Side-chain substitutions in an antibody Fv against a Vibrio LysR regulator

The target was a LysR family transcriptional regulator from Vibrio, possibly a single domain of it.

Target sequence: MNVLTSIKSFIVTVEEGSFTGAAKKIGVSKSLVSRHVRELEAYLNTRLLNRSTKSLSLTEVGRRYFNEAHGLVDGIEDLNDSLRFDSSEMICSSQTGHL

Starting Fv: VH: EVQLQQSGPELVQPGASVKISCKTSGYSFTDGHMHWVKQSHGKSLEWIGGIFPLLNKISYKQSFKDKATLTVDKSSSTAYMELNSLTSEDSAVYYCATTNLKYWGQGTLVTVSA VL: DILLTQSPAILSVSPGERVSFSCRASQSVSEFLHWFQQRINGSPRLLIEYADELVSGIPSRFSGSGSGTDFTLTINSVESEDIADYYCQQSYKTPYTFGSGTKLEIK

The predicted pose of the binder on its target:
Amino acid sequence: MNVLTSIKSFIVTVEEGSFTGAAKKIGVSKSLVSRHVRELEAYLNTRLLNRSTKSLSLTEVGRRYFNEAHGLVDGIEDLNDSLRFDSSEMICSSQTGHL
Amino acid sequence: EVQLQQSGPELVQPGASVKISCKTSGYSFTDGHMHWVKQSHGKSLEWIGGIFPLLNKISYKQSFKDKATLTVDKSSSTAYMELNSLTSEDSAVYYCATTNLKYWGQGTLVTVSA
Amino acid sequence: DILLTQSPAILSVSPGERVSFSCRASQSVSEFLHWFQQRINGSPRLLIEYADELVSGIPSRFSGSGSGTDFTLTINSVESEDIADYYCQQSYKTPYTFGSGTKLEIK
């Protein structure tokens, strides 16, 4: 199990408000998204989501985790995008030790 | 049961401002989005913008960026939309709606007098 | 902005008939296309989300299909309570947009 993939599945599920919307956005099955979140909860030894029939909601720990993890994942994606963009134009000197 | 209760109809003069409220119950207000939608008489629906309180993120359709201001009060589970500098083109029914536009308020009629 | 074109503007059918509503997007919205019903003096009501997912509590006579740019809402046996305006809406890209609607009339 890839922890980062499971964290992304959780983050997108919260942002979309549904496992269905998250699955479509990521391009995987709904069952895989749901499994990623359950695996993350098992890894962290806590529940992050209340699985209500009316709407998706977070546990108290889930809200805290989302807020902290969202920023970290955005930071990683920004870093990756910066390197991909720079690599297609002008590269190596801007990457060494400055991020 | 999820319920969105909007404030009552408004009759206002051109140039005035109006603030519409949308009180939620049965919905995890801070964990979801709140959207606002305009419907002019006999016309289609137009998305105004949305707010995601969990991230303090607000998005507006460009044409409403200087017209509408979206805010929330988390403690009362109430969302607000303020419309400024009203003209007759702003006369419409305004709706609030939850994430994915799943649950809707009853609508607030705003009439800008001539 | 993504333009959603609904056709026809008006559908007039007899009770029990099958009816289909068309929505075409000016660019791909993947599966982020949703269908709403609005009865006279009512708020919009979500029927189908993500192109083909029937919302809980919506009668099974409603179904949706499509992906990308071409989408269809179908009522397999129209009932008198289905008199309403029907809208498609995309959530693929902001600003979210709605189609102009199709009015369903029952003879």

The site comprised helical residues within Val14–Lys25 and Arg63–His70, and loop residues Gly17, Ser18 and Lys54–Leu58. Antibody residues are marked VH or VL and numbered sequentially along each chain; unmarked residues are the target's. Every structure and binding verdict came from computation, not measurement. Each variant was compared with the template, the best design up to that point.

1. The first variant combined VH Asp31Ser and VL Phe32Tyr. The aspartate had formed a salt bridge with Arg63 and a hydrogen bond to the Leu58 backbone, while the phenylalanine lay against Lys24 and Lys25. Predicted binding was much weaker, and no reliable complex emerged. Losing the charge pair or adding a ring hydroxyl could have been responsible.

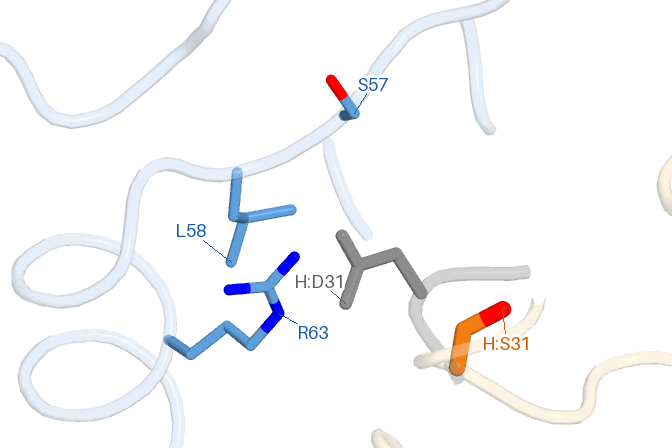
VH Asp31Ser overlaid on the template's pose near Ser57, Leu58 and Arg63, with the old side chain gray, the new one orange and target residues blue. Dashes in these pictures mark polar contacts in a single prediction; the text counts only contacts that most of the models share.

2. VH Phe52Gly and VL Phe32Leu removed rings that had touched Glu15 and the Lys24–Lys25 pair, respectively. The variant underperformed badly in silico and could not be placed with confidence. Both substitutions reduced the surface available for packing, a plausible cause.

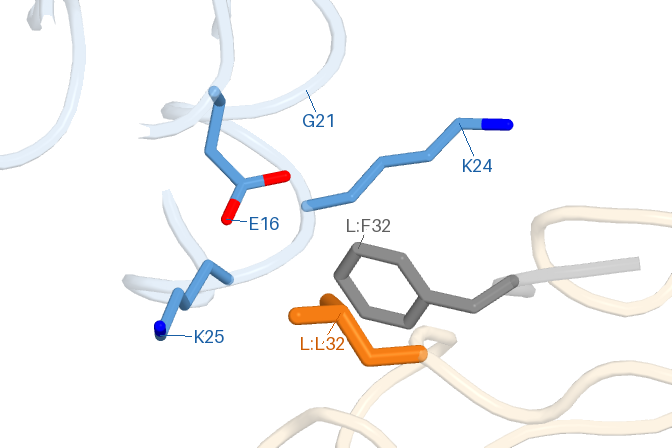
VL Phe32Leu near Gly21, Lys24 and Lys25.

3. VH Asn56Asp altered a residue without steady contacts, and VL Glu31Gly removed a salt bridge to Lys24. This variant was expected to be a stronger binder and became the template. The glycine only grazed Lys24, VH Asp56 made no lasting contact, and VL Glu53 gained a hydrogen bond to Thr20. The salt bridge was evidently dispensable, perhaps because water competes well for exposed charges.

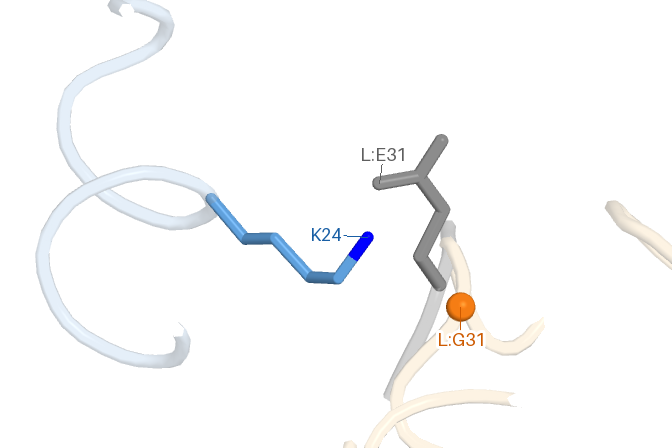
VL Glu31Gly beside Lys24.

4. VH Phe52Leu, at the Glu15 contact, was paired with VL Tyr50Arg. The tyrosine had hydrogen-bonded to Ser18 and covered Thr20, Gly21 and Lys24. The pair was predicted to be severely damaging, leaving no credible binding mode. Arginine may have been repelled by Lys24, although two rings were also lost.

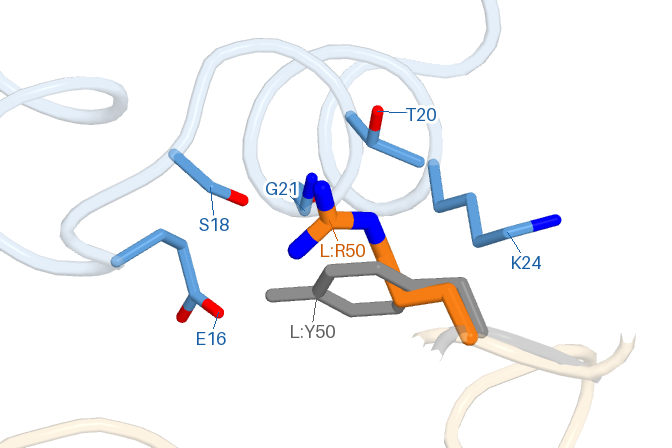
VL Tyr50Arg overlaid on the template's pose near Ser18, Thr20, Gly21 and Lys24.

5. VH Asp31Ser again removed the Arg63 salt bridge, now alongside VH Tyr103Trp, which replaced a hydrogen-bond partner of the Lys54 backbone. Predicted binding was weaker. The serine kept the Leu58 hydrogen bond and touched Ser57, while the tryptophan rested on Ser55. The added packing apparently did not repay the lost polar interactions.

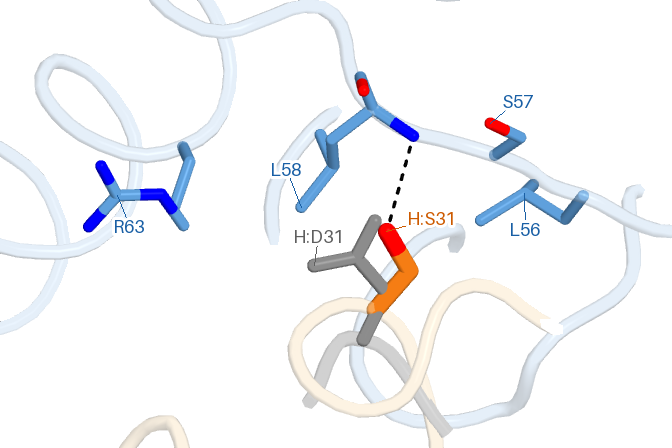
VH Asp31Ser with Ser57, Leu58 and Arg63.

6. VH Tyr27Phe changed a residue that brushed Ser55, and VH Asn100Leu removed a hydrogen bond to the Glu16 backbone. Together they were predicted to boost binding, and both were carried forward. Each new side chain touched the target only lightly, but VH Asp31 gained packing against Ser57 and Arg63, and VH Phe52 reached Phe66. The benefit may have come indirectly, through better seating of the VH loops.

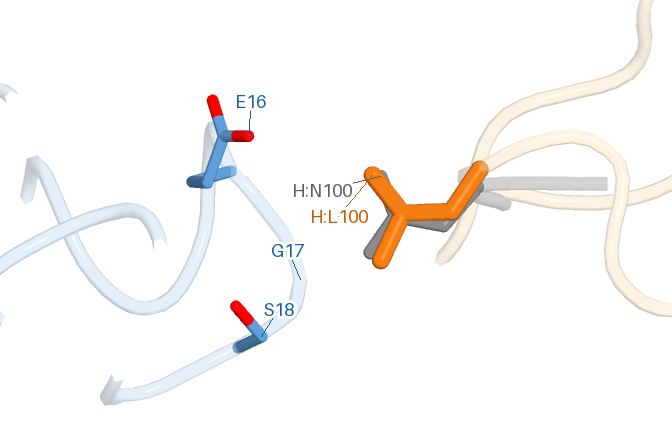
VH Asn100Leu near Glu16, Gly17 and Ser18.

7. VH Phe27Trp and VL Gly31Tyr enlarged residues that had just reached Ser55 and Lys24, respectively. The result was expected to be a far weaker binder, and its placement was uncertain. Either bulky ring might have crowded the interface or distorted its own loop.

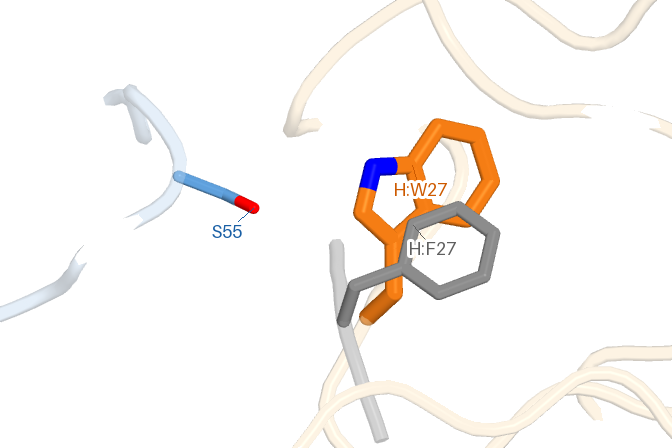
VH Phe27Trp beside Ser55.

8. VH Thr30Ser trimmed a marginal neighbor of Arg63, while VL Phe32Leu replaced the ring lying on Gly21, Lys24 and Lys25. Predicted binding fell sharply, with no dependable structure. Suspicion fell on the leucine, shared with variant 2, since a flat ring may cover lysine methylenes better than a branched chain.

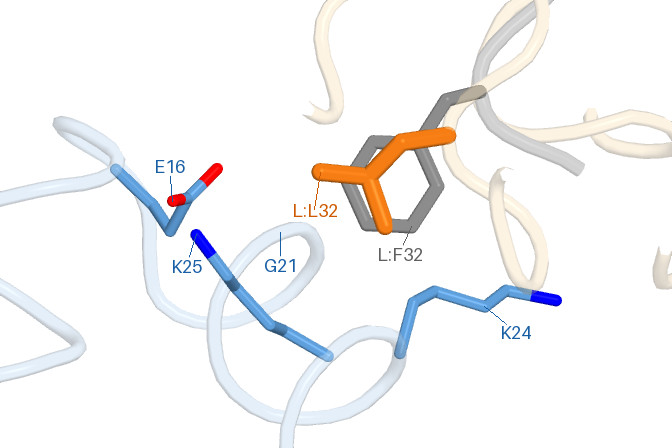
VL Phe32Leu facing Gly21, Lys24 and Lys25.

9. VH Phe52Val shortened the side chain spanning Glu15 and Phe66, and VH Tyr103Phe altered one that no longer held a steady contact. In silico, the variant greatly underperformed the template and found no convincing orientation. Valine was probably too short to bridge the two target helices.

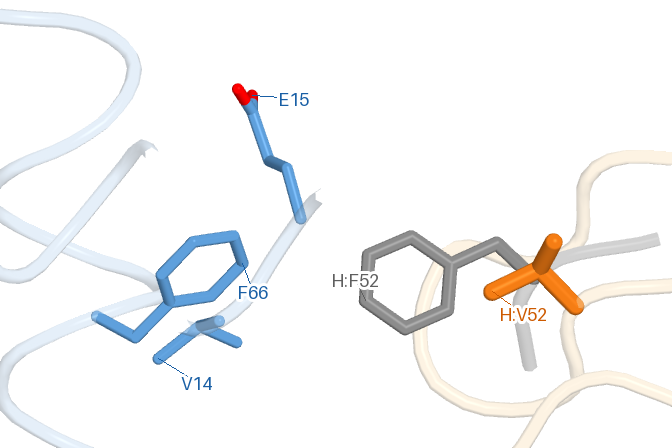
VH Phe52Val near Val14, Glu15 and Phe66.

10. VH Leu55Tyr changed a residue packed against Phe66 and His70, and VH Leu100Ile one that skimmed Glu16 and Ser18. These substitutions were predicted to diminish binding greatly. No trustworthy complex was available to show whether tyrosine's bulk or isoleucine's branching near the backbone was the obstacle.

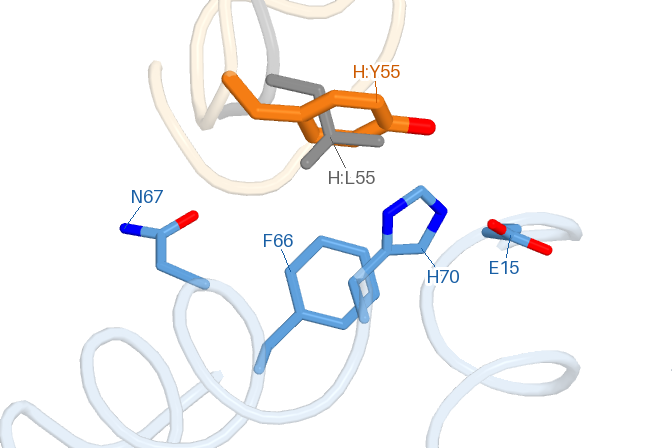
VH Leu55Tyr near Phe66, Asn67 and His70.

11. VL Gly31Asp placed an acid at the slight Lys24 contact, and VL Tyr50Phe deleted the hydroxyl from a side chain hydrogen-bonded to Ser18. Predicted binding was far weaker, and the docking was unreliable. The lost hydrogen bond or the loss of glycine's backbone freedom might have outweighed any attraction to the lysine.

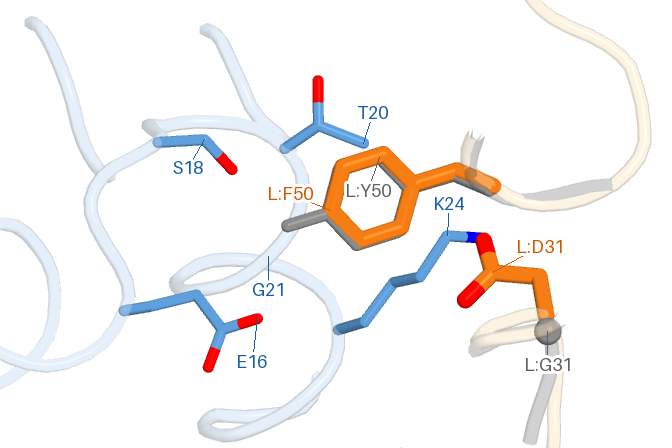
VL Tyr50Phe and VL Gly31Asp overlaid on the template's pose near Ser18, Thr20, Gly21 and Lys24.

12. VH Pro53Ile and VL Lys93Gln both replaced residues lacking persistent target contacts. The pair was predicted to be advantageous and entered the template. Neither new residue engaged steadily, but VH Phe52 added Val14 to its partners, while Arg63 lost a hydrogen bond from VH Ser28 and packing from VH Asp31. Removing the proline may have let the adjacent ring settle, though the two substitutions were not separated.

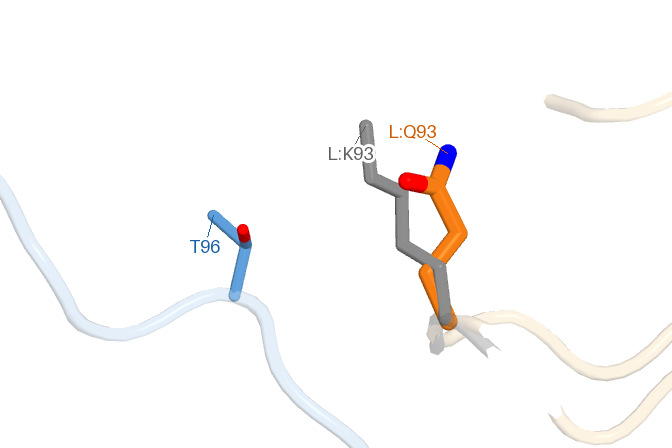
VL Lys93Gln with the target's Thr96.

13. VH Gly50Gln added a side chain where there had been no steady contact, and VH Thr99Ser trimmed a residue lightly touching Glu16 and Gly17. The variant underperformed in silico. The glutamine found no stable partner, the serine brushed Ser55 instead, and VL Tyr50 stopped packing on Ser18. These small shifts did not clearly explain the decline.

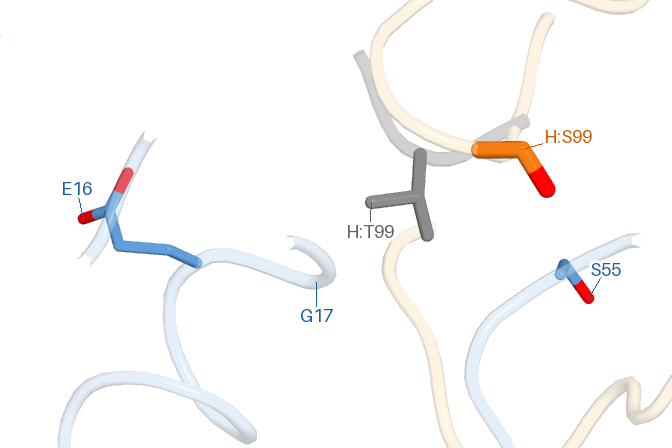
VH Thr99Ser near Glu16, Gly17 and Ser55.

14. VH Phe52Tyr added a hydroxyl to the ring contacting Val14, Glu15 and Phe66, and VL Tyr96Ile changed a residue with no lasting target contact. A much weaker binder was expected. VH Tyr52 retained only Glu15, suggesting that its hydroxyl suited the nonpolar patch poorly. VL Ile96 remained unengaged but could have acted indirectly.

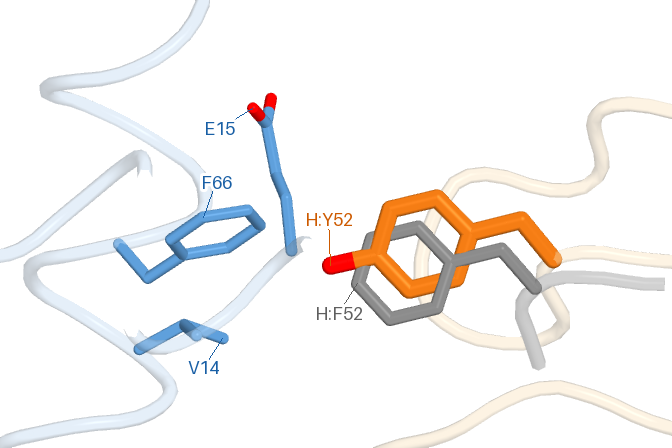
VH Phe52Tyr with Val14, Glu15 and Phe66.

15. VH Ser28Ala altered a faint contact with Ser55, Ser57 and Arg63. It accompanied VL Tyr50Phe, at the ring now simply packed on Ser18, Thr20, Gly21 and Lys24. Predicted binding was weaker. The phenylalanine kept all those contacts and the alanine rested on Ser57, so either lost hydroxyl may have supported transient polar interactions. The milder decline than in variant 11 hinted that VL Asp31 had contributed there, although the templates differed.

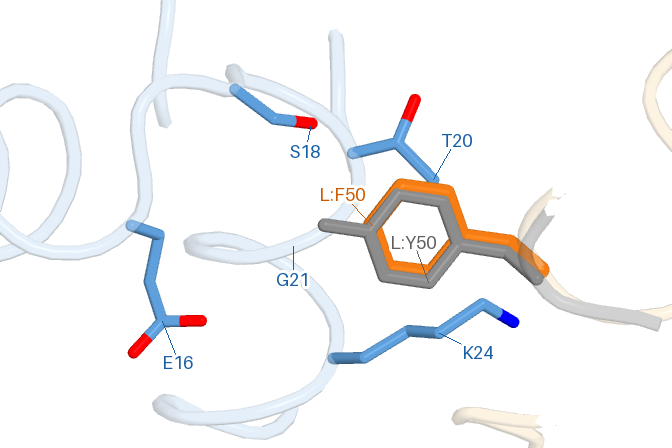
VL Tyr50Phe against Ser18, Thr20, Gly21 and Lys24.

16. VH Phe52Lys replaced the ring on Val14, Glu15 and Phe66, while VL Phe32Tyr modified the one on Lys24 and Lys25. The combination was predicted to be highly damaging. VH Lys52 scarcely reached Glu15 despite its opposite charge. VL Tyr32 still packed on Lys24 and hydrogen-bonded to the Gly21 and Lys25 backbones, but this apparently could not offset the lost nonpolar packing.

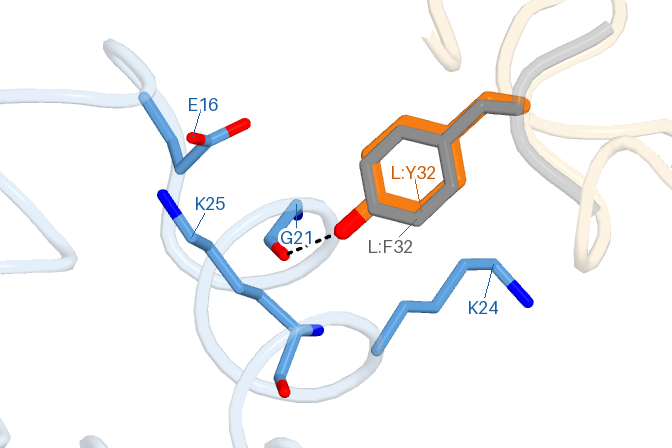
VL Phe32Tyr with Gly21, Lys24 and Lys25.

17. VH His35Arg and VL Tyr96Gln changed residues that made no steady target contact. The variant fell far below the template in silico and gave no well-defined complex. Direct contacts offered no explanation, but such positions often lie where VH meets VL, so domain pairing may have suffered.

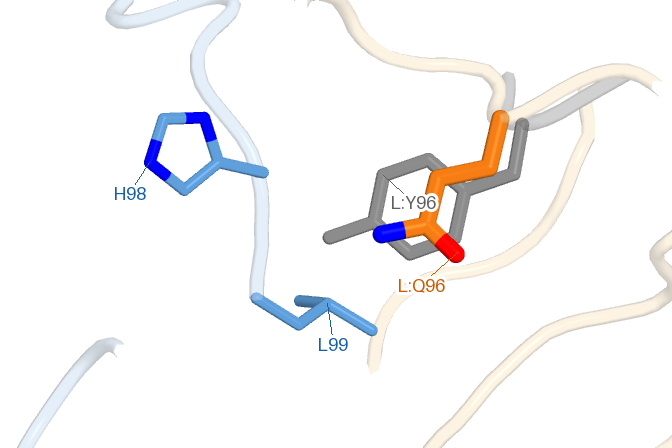
VL Tyr96Gln overlaid on the template's pose with the target's His98 and Leu99.

Variant 12 was the best overall, with a confidently modelled interface and much stronger predicted binding than the starting Fv. It carried VH Tyr27Phe, Pro53Ile, Asn56Asp and Asn100Leu, together with VL Glu31Gly and Lys93Gln.

Final Fv: VH: EVQLQQSGPELVQPGASVKISCKTSGFSFTDGHMHWVKQSHGKSLEWIGGIFILLDKISYKQSFKDKATLTVDKSSSTAYMELNSLTSEDSAVYYCATTLLKYWGQGTLVTVSA VL: DILLTQSPAILSVSPGERVSFSCRASQSVSGFLHWFQQRINGSPRLLIEYADELVSGIPSRFSGSGSGTDFTLTINSVESEDIADYYCQQSYQTPYTFGSGTKLEIK

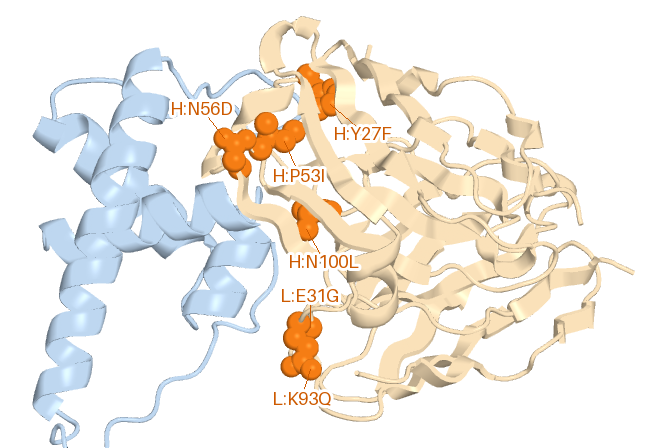
The final complex, with the target pale blue, the Fv pale orange and side chains differing from the start as orange spheres.

The predictions favored nonpolar coverage of the target helices: VH Phe52 on Val14, Glu15 and Phe66, VH Leu54 on Arg63 and Phe66, and VH Leu55 on Phe66 and His70. They also favored aromatic rings from VL Phe32 on Lys24 and Lys25, and from VL Tyr50 across Ser18, Thr20, Gly21 and Lys24. Polar anchoring came from an acid, VH Asp31, bound to Arg63 and the Leu58 backbone, with hydrogen bonds from VH His33 to the Glu15 backbone and from VL Glu53 to Thr20.

Because substitutions came in pairs, individual preferences remained inferences. The predictions argued against replacing those rings or VH Asp31, adding bulk at VH 27, VH 55 or VL 31, and disturbing VH His35 or VL Tyr96. They favored keeping the central side chains and varying their lightly engaged neighbors.